The target was the epsilon subunit of DNA polymerase III from Thermodesulfobacteriota.

Target sequence: MFKKLLRRFGLVPPAHPLFADNWYYFRRLDQNRPLSDYEFVVFDTELTGLNRQRDEIVSIGAVKIRNLQILVGETFHVYIKPSRALPKDSTLIHRITPQQIEQAPQLATVLPDFISFCGQALLVGHYVGLDVAFLNRACRRHYGAVVSNPCLDTMRLAQTYTEMQWQQYHDRFRMDATYSLAGLSQEYNLPDFTLHDAYEDALQTAYLFVFLIKKMRAKGIVTLKDIFSAGQAWRNLF

Starting binder sequence: MSIFFGGLYDEEQREKAIRLPRAFVRYVIEETGLSEEELDEMDEDVAVEMFLAYAREKDLRFYYFLKEVLEMQ

In silico complex, binder last:
């Protein structure tokens, strides 16, 4: 029982060397450094649907950030052959040809390449909890492991930033604010992309992330620990 | 809903992630009289749900942390 609980919560080192190296590194992560000192990988996935049991990852797009600068030459973008045929009414049929799907590598082959691309970086995504759940399910199935890299959600960062502004200007409370990637990108006058594939959505998320981190730094939120503490303080107000 | 997903603990949460599962196993042994070997045969999902109920009673903040970890899986 004790080991089952620890394994389920990712508290036991995995057997696979790639996942084990990440697990050992992130156990000792120094959270007291400025956010500019960390490397980040911003990623997005394309899914066949929202059902964690039957639906699958069919694309991963990612870009690196170093020194709070987006490294457009350090990217990851792949299509993934699903184990099941796509539904006839899937919107993916309009973006991905049957030939591209058939020629794509299987997820088990892609996962080590993606984990190696992430390296010791912190992960970033928008509404990312679902993407992480699909990644971890796949890593558990194929490698008996989970992604050990901490992942920050730009939706939650935007929510935290908005709440900080609300506390400063009591008359400007936003009761029904939306936190869509497109909506936030428009509000903050960030670049807008037209293709909306997994890579372009990851890149748009990267611009949002850098914007939010710089704004939060101006408000005295400097370290990784400060970001974590700010998220907990916000939760405690409710 | 946390800003963070996957494995990122502050020092307090890391301590609880070892202490509370150990305390829970001792609690179940005392309440049921089952051996550790008999508990190791328990279904994993049942064990997780029992531990979540235990954590919810002992430390609500840690309970919500565990819920978020499970949502990522």
């Amino acid at each position: 029982m004790f080991k089952k609980l620890l394994r389920r919560f990712g508290l036991v080192p995995p057997a696979h060397p790639l996942f084990a190296d990440n697990w050992y590194y992130f156990r000792r992560l120094d959270q007291n450094r400025p956010l500019s000192d960390y490397e980040f990988v911003v990623f997005d996935t394309e899914l066949t649907g929202l059902n964690r049991q039957r639906d699958e990852i069919v694309s991963i797009g990612a870009v690196k950030i170093r020194n709070l600068q987006i490294l457009v030459g350090e990217t990851f973008h792949v299509y993934i052959k699903p184990s099941r045929a796509l539904p006839k009414d899937s919107t993916l049929i309009h973006r991905i040809t049957p030939q591209q799907i058939e020629q794509a590598p299987q997820l088990a082959t892609v996962l080590p390449d993606f984990i190696s691309f992430c390296g010791q970086a912190l992960l970033v995504g928008h509404y990312v909890g679902l993407d992480v759940a699909f990644l971890n399910r796949a890593c558990r199935r194929h490698y008996g492991a989970v992604v050990s890299n901490p992942c920050l959600d730009t939706m939650r960062l935007a929510q935290t930033y908005t709440e900080m502004q609300w506390q400063q200007y009591h008359d400007r409370f936003r009761m029904d604010a939306t936190y869509s990637l497109a909506g936030l990108s428009q509000e903050y006058n960030l670049p807008d992309f037209t293709l909306h594939d997994a890579y372009e959505d990851a890149l748009q998320t990267a611009y949002l992330f850098v914007f939010l981190i710089k704004k939060m730094r101006a408000k005295g939120i400097v370290t990784l620990k400060d970001i974590f503490s700010a998220g907990q303080a916000w939760r405690n107000l409710f | 809903m946390s800003i963070f997903f996957g494995g990122l603990y502050d020092e307090e949460q890391r301590e609880k992630a070892i202490r509370l599962p150990r305390a829970f196993v001792r609690y179940v042994i005392e309440e049921t009289g089952l051996s550790e070997e008999e508990l190791d045969e328990m279904d994993e999902d049942v064990a997780v749900e029992m531990f979540l109920a235990y954590a919810r009673e002992k430390d609500l903040r840690f309970y919500y942390f565990l819920k978020e970890v499970l949502e990522m899986q």

Every structure and outcome here was computed, and none rests on a binding measurement.

## Mutant 1: R61N

Binder R61, in helix 4, only grazed target N236. For R61N, the predicted consequence was that binding held. The shorter asparagine made no lasting contact, which suggested that the arginine had contributed little in this pose. The starting design remained the baseline.

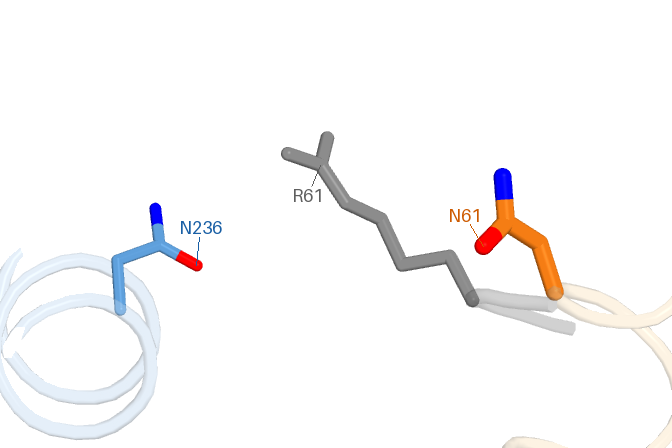
R61N beside target N236, with the old side chain gray, the new one orange and target residues blue. In every panel, a dashed line is a polar contact in that particular model; the description keeps to bonds found in a majority of the models.

## Mutant 2: Y9K+L66K

Binder Y9, in the opening loop, formed a backbone hydrogen bond to target Q31, and binder L66, in helix 4, packed against target F9. With Y9K+L66K in place, predicted binding fell. The complex could not be modelled reliably, and the pair was dropped. Lysine is a poor substitute for leucine in a nonpolar contact, but either substitution could have been responsible.

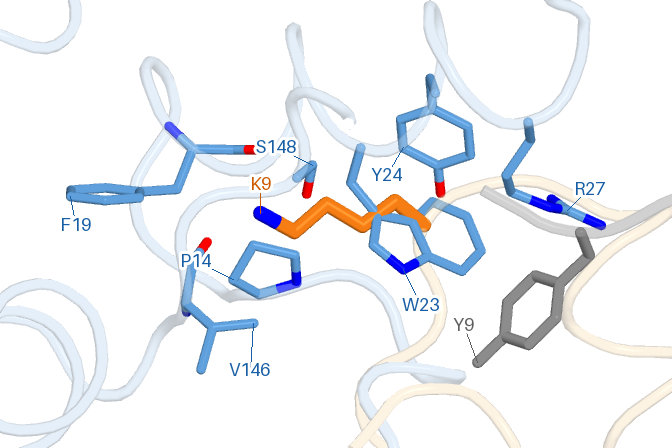
Y9K, laid onto the baseline pose, with target P14, F19, W23, Y24, R27, V146 and S148.

## Mutant 3: F5A+I18P

Binder F5 rested on target V128 and G129, its backbone hydrogen-bonded to that of target C151. Binder I18, in helix 1, brushed target F2. When F5A+I18P was tried, binding dropped, per the model, and no dependable pose emerged. Alanine removes most of a packing surface and proline tends to break a helix, so both were plausible causes. Neither was kept.

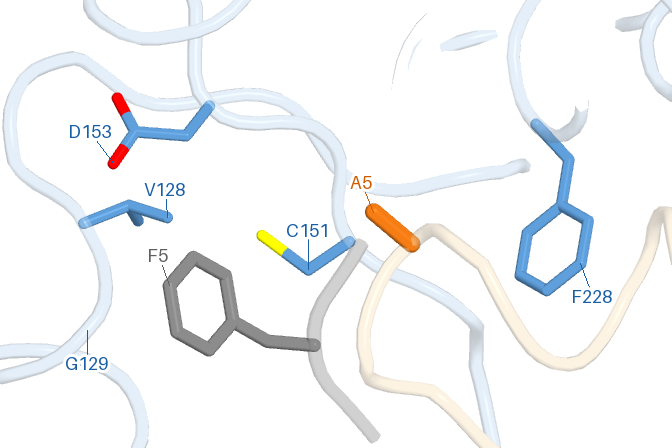
F5A, laid onto the baseline pose, with target V128, G129, C151, D153 and F228.

## Mutant 4: E68D+E71S

In binder helix 4, E68 formed a salt bridge with target R235, and E71 a backbone hydrogen bond to target R52. There was reason to expect that E68D+E71S left binding neither stronger nor weaker. D68 kept the charge and the bridge, while S71 lay only loosely against target R52, G129 and A133. The preserved charge pair may explain the tolerance. The baseline stood.

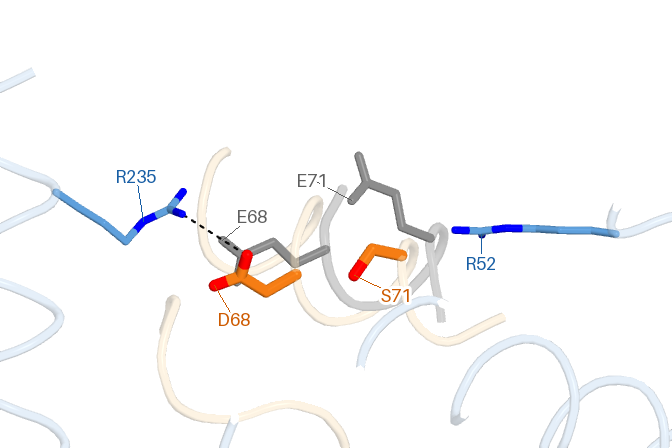
E68D+E71S with target R52 and R235.

## Mutant 5: L39R

Binder L39, in helix 2, packed against target M1. The computed consequence of L39R was that binding worsened. The mutant had no trustworthy placement on the target and was discarded. A long, charged arginine was probably a bad match for the nonpolar methionine, although it could also have disturbed the binder's own fold.

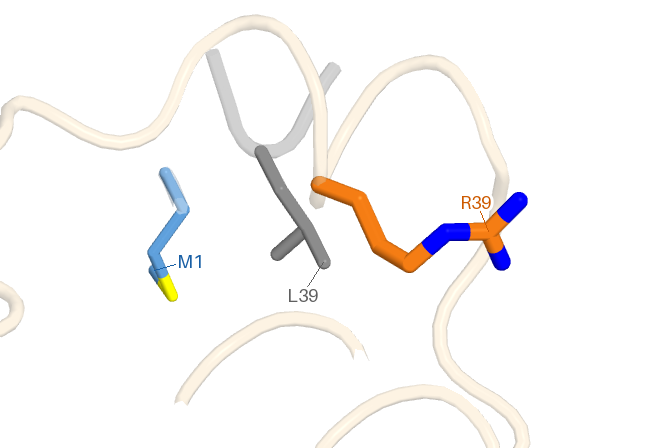
L39R, laid onto the baseline pose, with target M1.

## Mutant 6: L66D

Binder L66 lay against the ring of F9, in the target's N-terminal helix. With L66D in place, modelled binding fell and the pose became uncertain. Aspartate offers little nonpolar surface and is costly to shield from water. Together with the earlier mutant containing L66K, this suggested that the position needed a hydrophobic side chain. Leucine stayed.

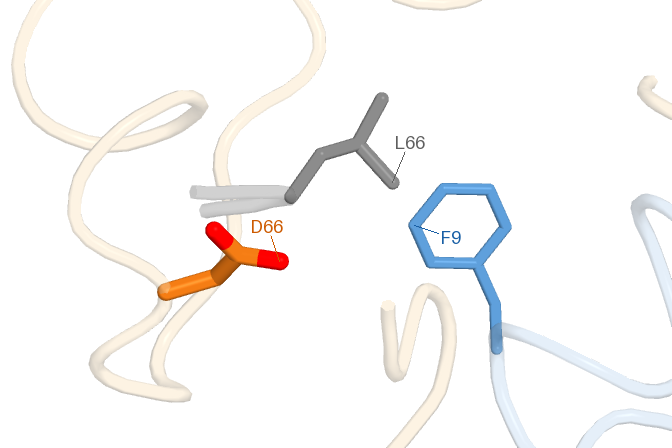
L66D, laid onto the baseline pose, with target F9.

## Mutant 7: I3A

Binder I3, in the opening loop, packed against target L157, I227 and G231 and made a backbone-to-backbone hydrogen bond with target D153. I3A was tried, and binding rose, per the model. A3 only skimmed target C151 and L152, while binder P21 gained packing against target L5 and F9. With other contacts also lost, the contacts did not clearly explain the gain; a smaller residue may have let the binder settle differently. This mutant became the baseline.

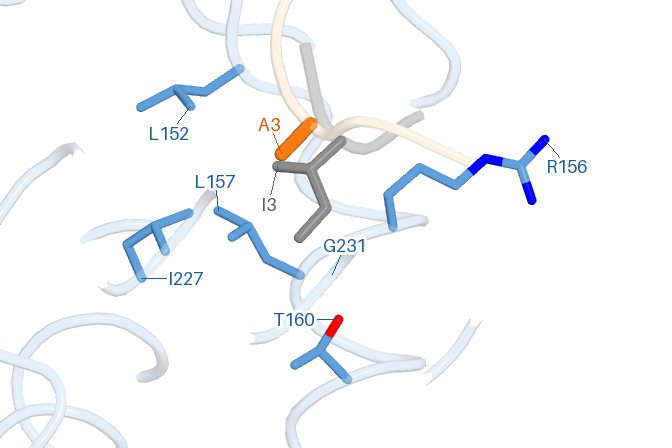
I3A with target L152, R156, L157, T160, I227 and G231.

## Mutant 8: I18V

Binder I18 now lightly touched target F2, L6 and L11. The predictions gave reason to expect weaker binding from I18V. V18 brushed only target F2, and binder P21 lost its packing on target F9, though binder V69 regained contact there. Even slight contacts with this hydrophobic stretch may have depended on isoleucine's extra reach. The baseline kept I18.

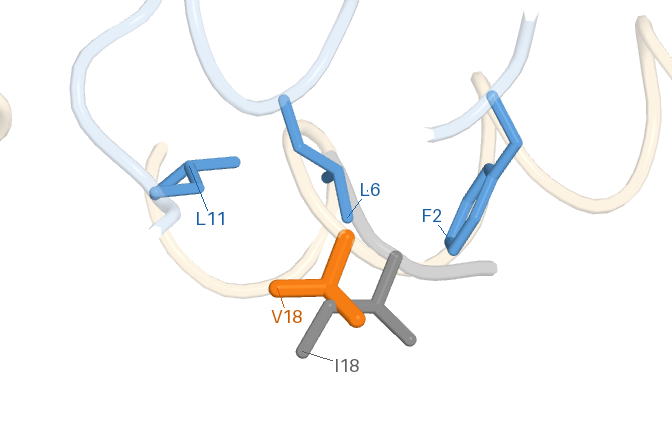
I18V with target F2, L6 and L11.

## Mutant 9: P21I

Binder P21, within helix 1, packed against target F2, L5 and F9. For P21I, the predicted consequence was a large improvement in binding. I21 packed against target F2, L5 and L6, and binder F5 picked up target P150. Isoleucine probably suited the greasy face of the target's N-terminal segment, and it also restored the backbone NH that proline lacks, which may have steadied helix 1. P21I joined I3A in the baseline.

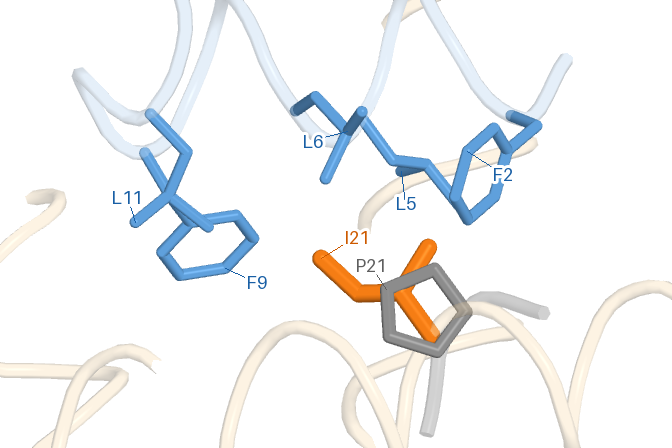
P21I with target F2, L5, L6, F9 and L11.

## Mutant 10: F5L+Q13I

By this point binder F5 lay on target P150 and F228, and binder Q13, in helix 1, barely reached target Q232. With F5L+Q13I in place, predicted binding rose. L5 packed against target V128, G129, V132 and C151 and paired its backbone with C151, while binder A3 paired with target D153. I13 packed against target W234 and F238.

Leucine may have seated the loop better along the target's strand, and isoleucine offered a nonpolar partner to aromatic rings near the target's C-terminus. Their separate contributions were unknown, and both entered the baseline.

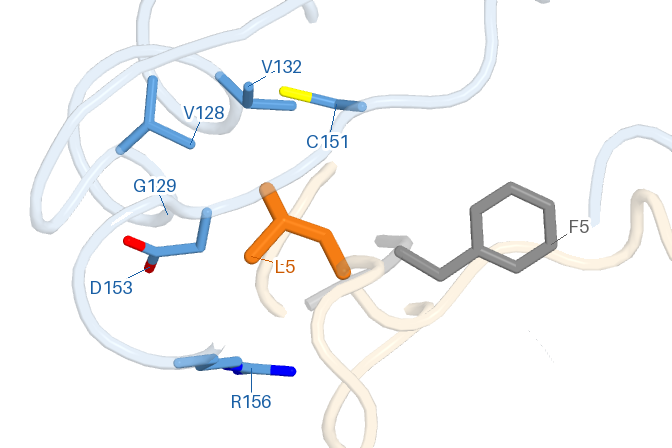
F5L, with the previous binder laid onto the new pose, beside target V128, G129, V132, C151, D153 and R156.

## Mutant 11: E68R

In the new baseline, binder E68 formed its salt bridge with target R156. On trying E68R, binding dropped, per the model. R68 found no stable partner, and binder F4 lost its contacts with target R156, L224 and I227. Since aspartate had been tolerated here earlier, the likely problem was a positive charge facing target arginines. Glutamate was retained.

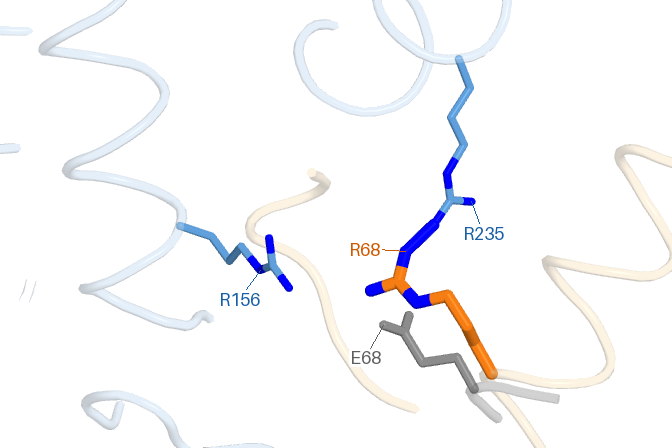
E68R with target R156 and R235.

## Mutant 12: Y9K+S35T

Binder Y9 now packed against target P150 and F228, while binder S35, in a loop, had no lasting target contact. There was reason to expect that Y9K+S35T weakened binding. K9 instead touched target S148 and hydrogen-bonded to its backbone, and binder A3 lost its hold on target D153 and L157. T35 stayed clear of the target. Losing the aromatic ring seemed the likelier cause, though Y9K was not tested alone. The pair was set aside.

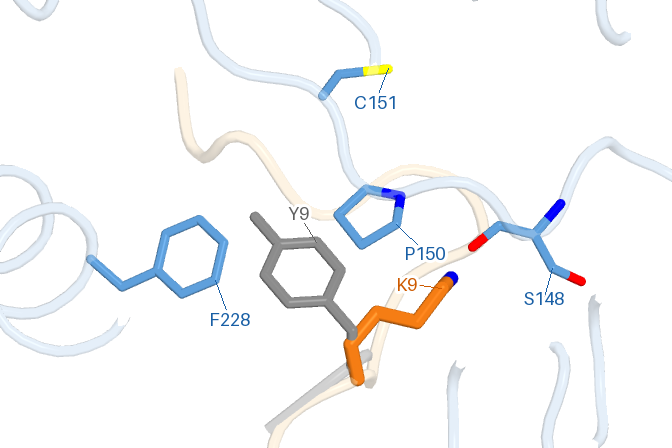
Y9K with target S148, P150, C151 and F228.

## Mutant 13: E71A

Binder E71, near the end of helix 4, reached target R52 through a backbone hydrogen bond. The modelled consequence of E71A was that binding held. A71 made the same bond, presumably because a main-chain contact needs no carboxylate. The baseline was unchanged.

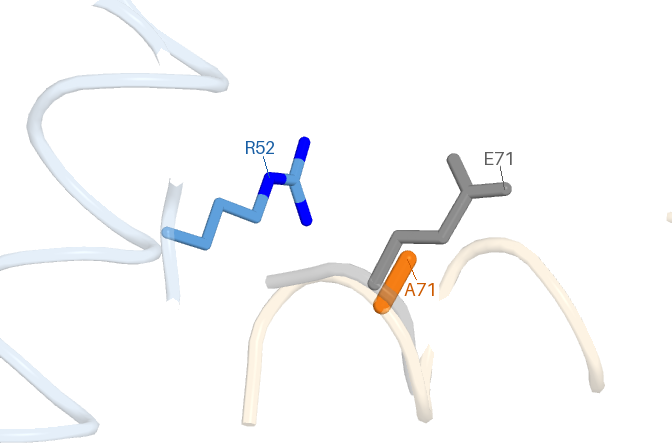
E71A with target R52.

## Mutant 14: E71D

The baseline's E71, with its backbone bond to target R52, was next shortened to aspartate. With E71D in place, predicted binding stayed level. D71 preserved the bond, and the shorter acid apparently gained nothing from the nearby arginine. It was not adopted.

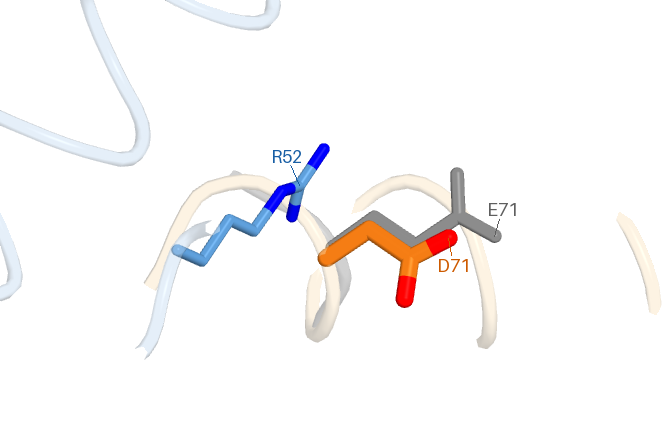
E71D with target R52.

## Mutant 15: I29M+E71A

Binder I29, in helix 1, made no steady target contact, and binder E71 had its backbone bond to target R52. I29M+E71A was tried, and binding held steady, per the model. M29 remained off the interface and A71 kept the bond. Binder K16 lost a hydrogen bond to the backbone of target L237, at no evident cost. Neither side chain appeared important to the interface, and the baseline stood.

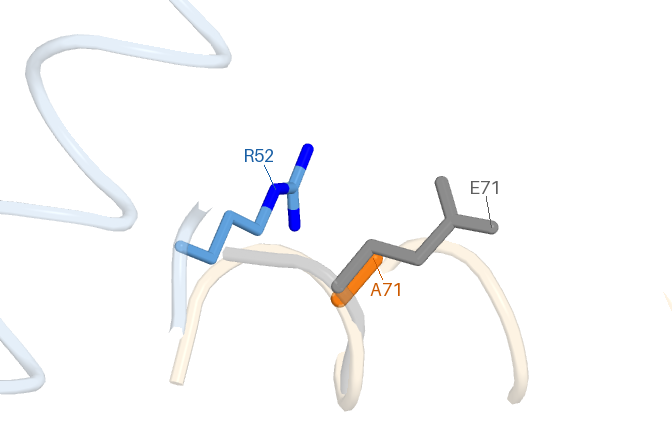
E71A with target R52.

## Mutant 16: F4L+Y9K

Binder F4, in the opening loop, packed against target P150, L152, L224, I227 and F228, with a backbone hydrogen bond to target R156. Binder Y9 shared target P150 and F228 with it. The predictions pointed to weaker binding for F4L+Y9K. L4 touched target L152, D153 and R156 instead, K9 lay on target S148, and binder A3 again lost its pairing with target D153. Removing both rings probably loosened the loop from this hydrophobic patch, but the share due to F4L could not be separated. Neither substitution was kept.

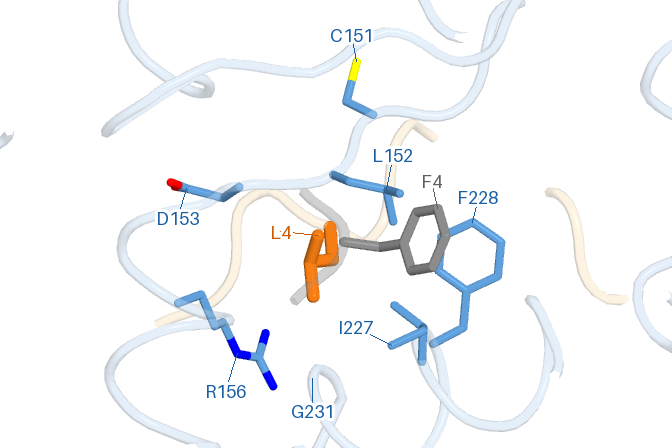
F4L with target C151, L152, D153, R156, I227, F228 and G231.

## Mutant 17: F4Q

Binder F4 occupied the nonpolar patch between the target's L152 strand and its helix bearing L224, I227 and F228. For F4Q, the predicted consequence was that binding worsened. Q4 merely grazed target C151, binder A3 lost target D153 and L157, and binder L5 lost target G129. A polar amide apparently could not replace the ring, which seemed to anchor its neighbours as well. F4 stayed.

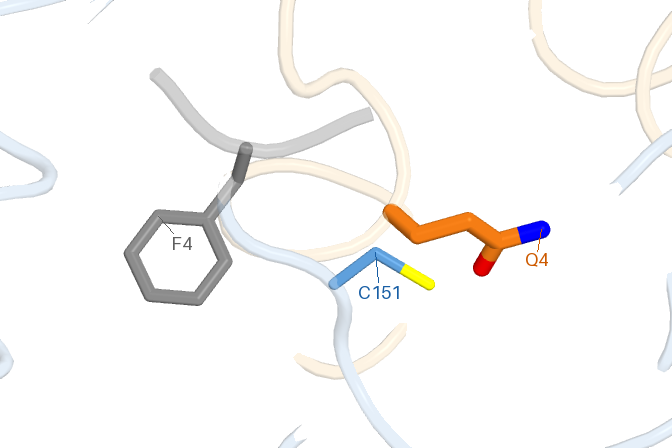
F4Q, with the previous binder laid onto the new pose, beside target C151.

## Mutant 18: E12K

Binder E12, in helix 1, packed against target F238. With E12K in place, computed binding stayed level. K12 made the same contact, probably through the aliphatic stem that both residues share, so the charge seemed to matter little. The baseline was kept.

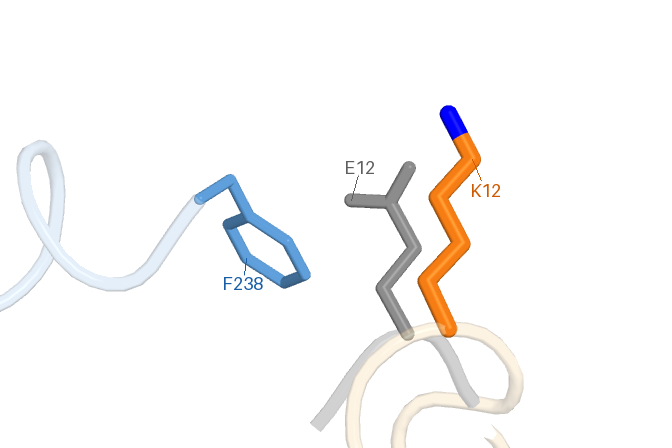
E12K with target F238.

## Final design and target preferences

The best design was mutant 10, carrying I3A+F5L+Q13I+P21I. It was predicted to bind far better than the starting design, with a confidently modelled interface.

Final binder sequence: MSAFLGGLYDEEIREKAIRLIRAFVRYVIEETGLSEEELDEMDEDVAVEMFLAYAREKDLRFYYFLKEVLEMQ

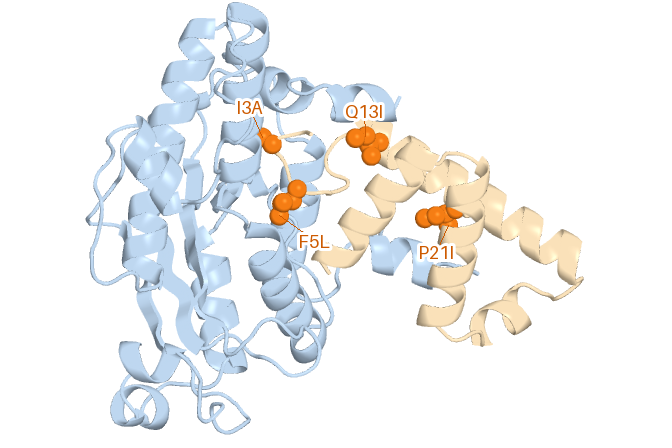
The final complex, with the target pale blue, the binder pale orange and side chains that differ from the start as orange spheres.

The predictions favored a binder loop paired by its backbone with target C151 and D153. That loop did best with a small alanine at position 3, phenylalanine at 4, leucine at 5 and tyrosine at 9, the rings covering the patch around target P150 and F228. Leucine 5 was favored only jointly with isoleucine 13, which met target W234 and F238.

Against the target's hydrophobic N-terminal segment, the predictions favored binder I18, L39, L66 and especially I21, the largest single gain. They also favored an acid at binder position 68, near target R156. Binder E44 and D45 bridged to target R8 but were never varied.

The modelled results argued against proline at binder position 21, valine at 18, glutamine at 4, charges at 39 or 66, and arginine at 68. Every mutant containing Y9K also fared worse. Binder positions 12, 29 and 71 tolerated the substitutions tried, as did 61 in the starting design, although R61 hydrogen-bonded to target N236 in the final model.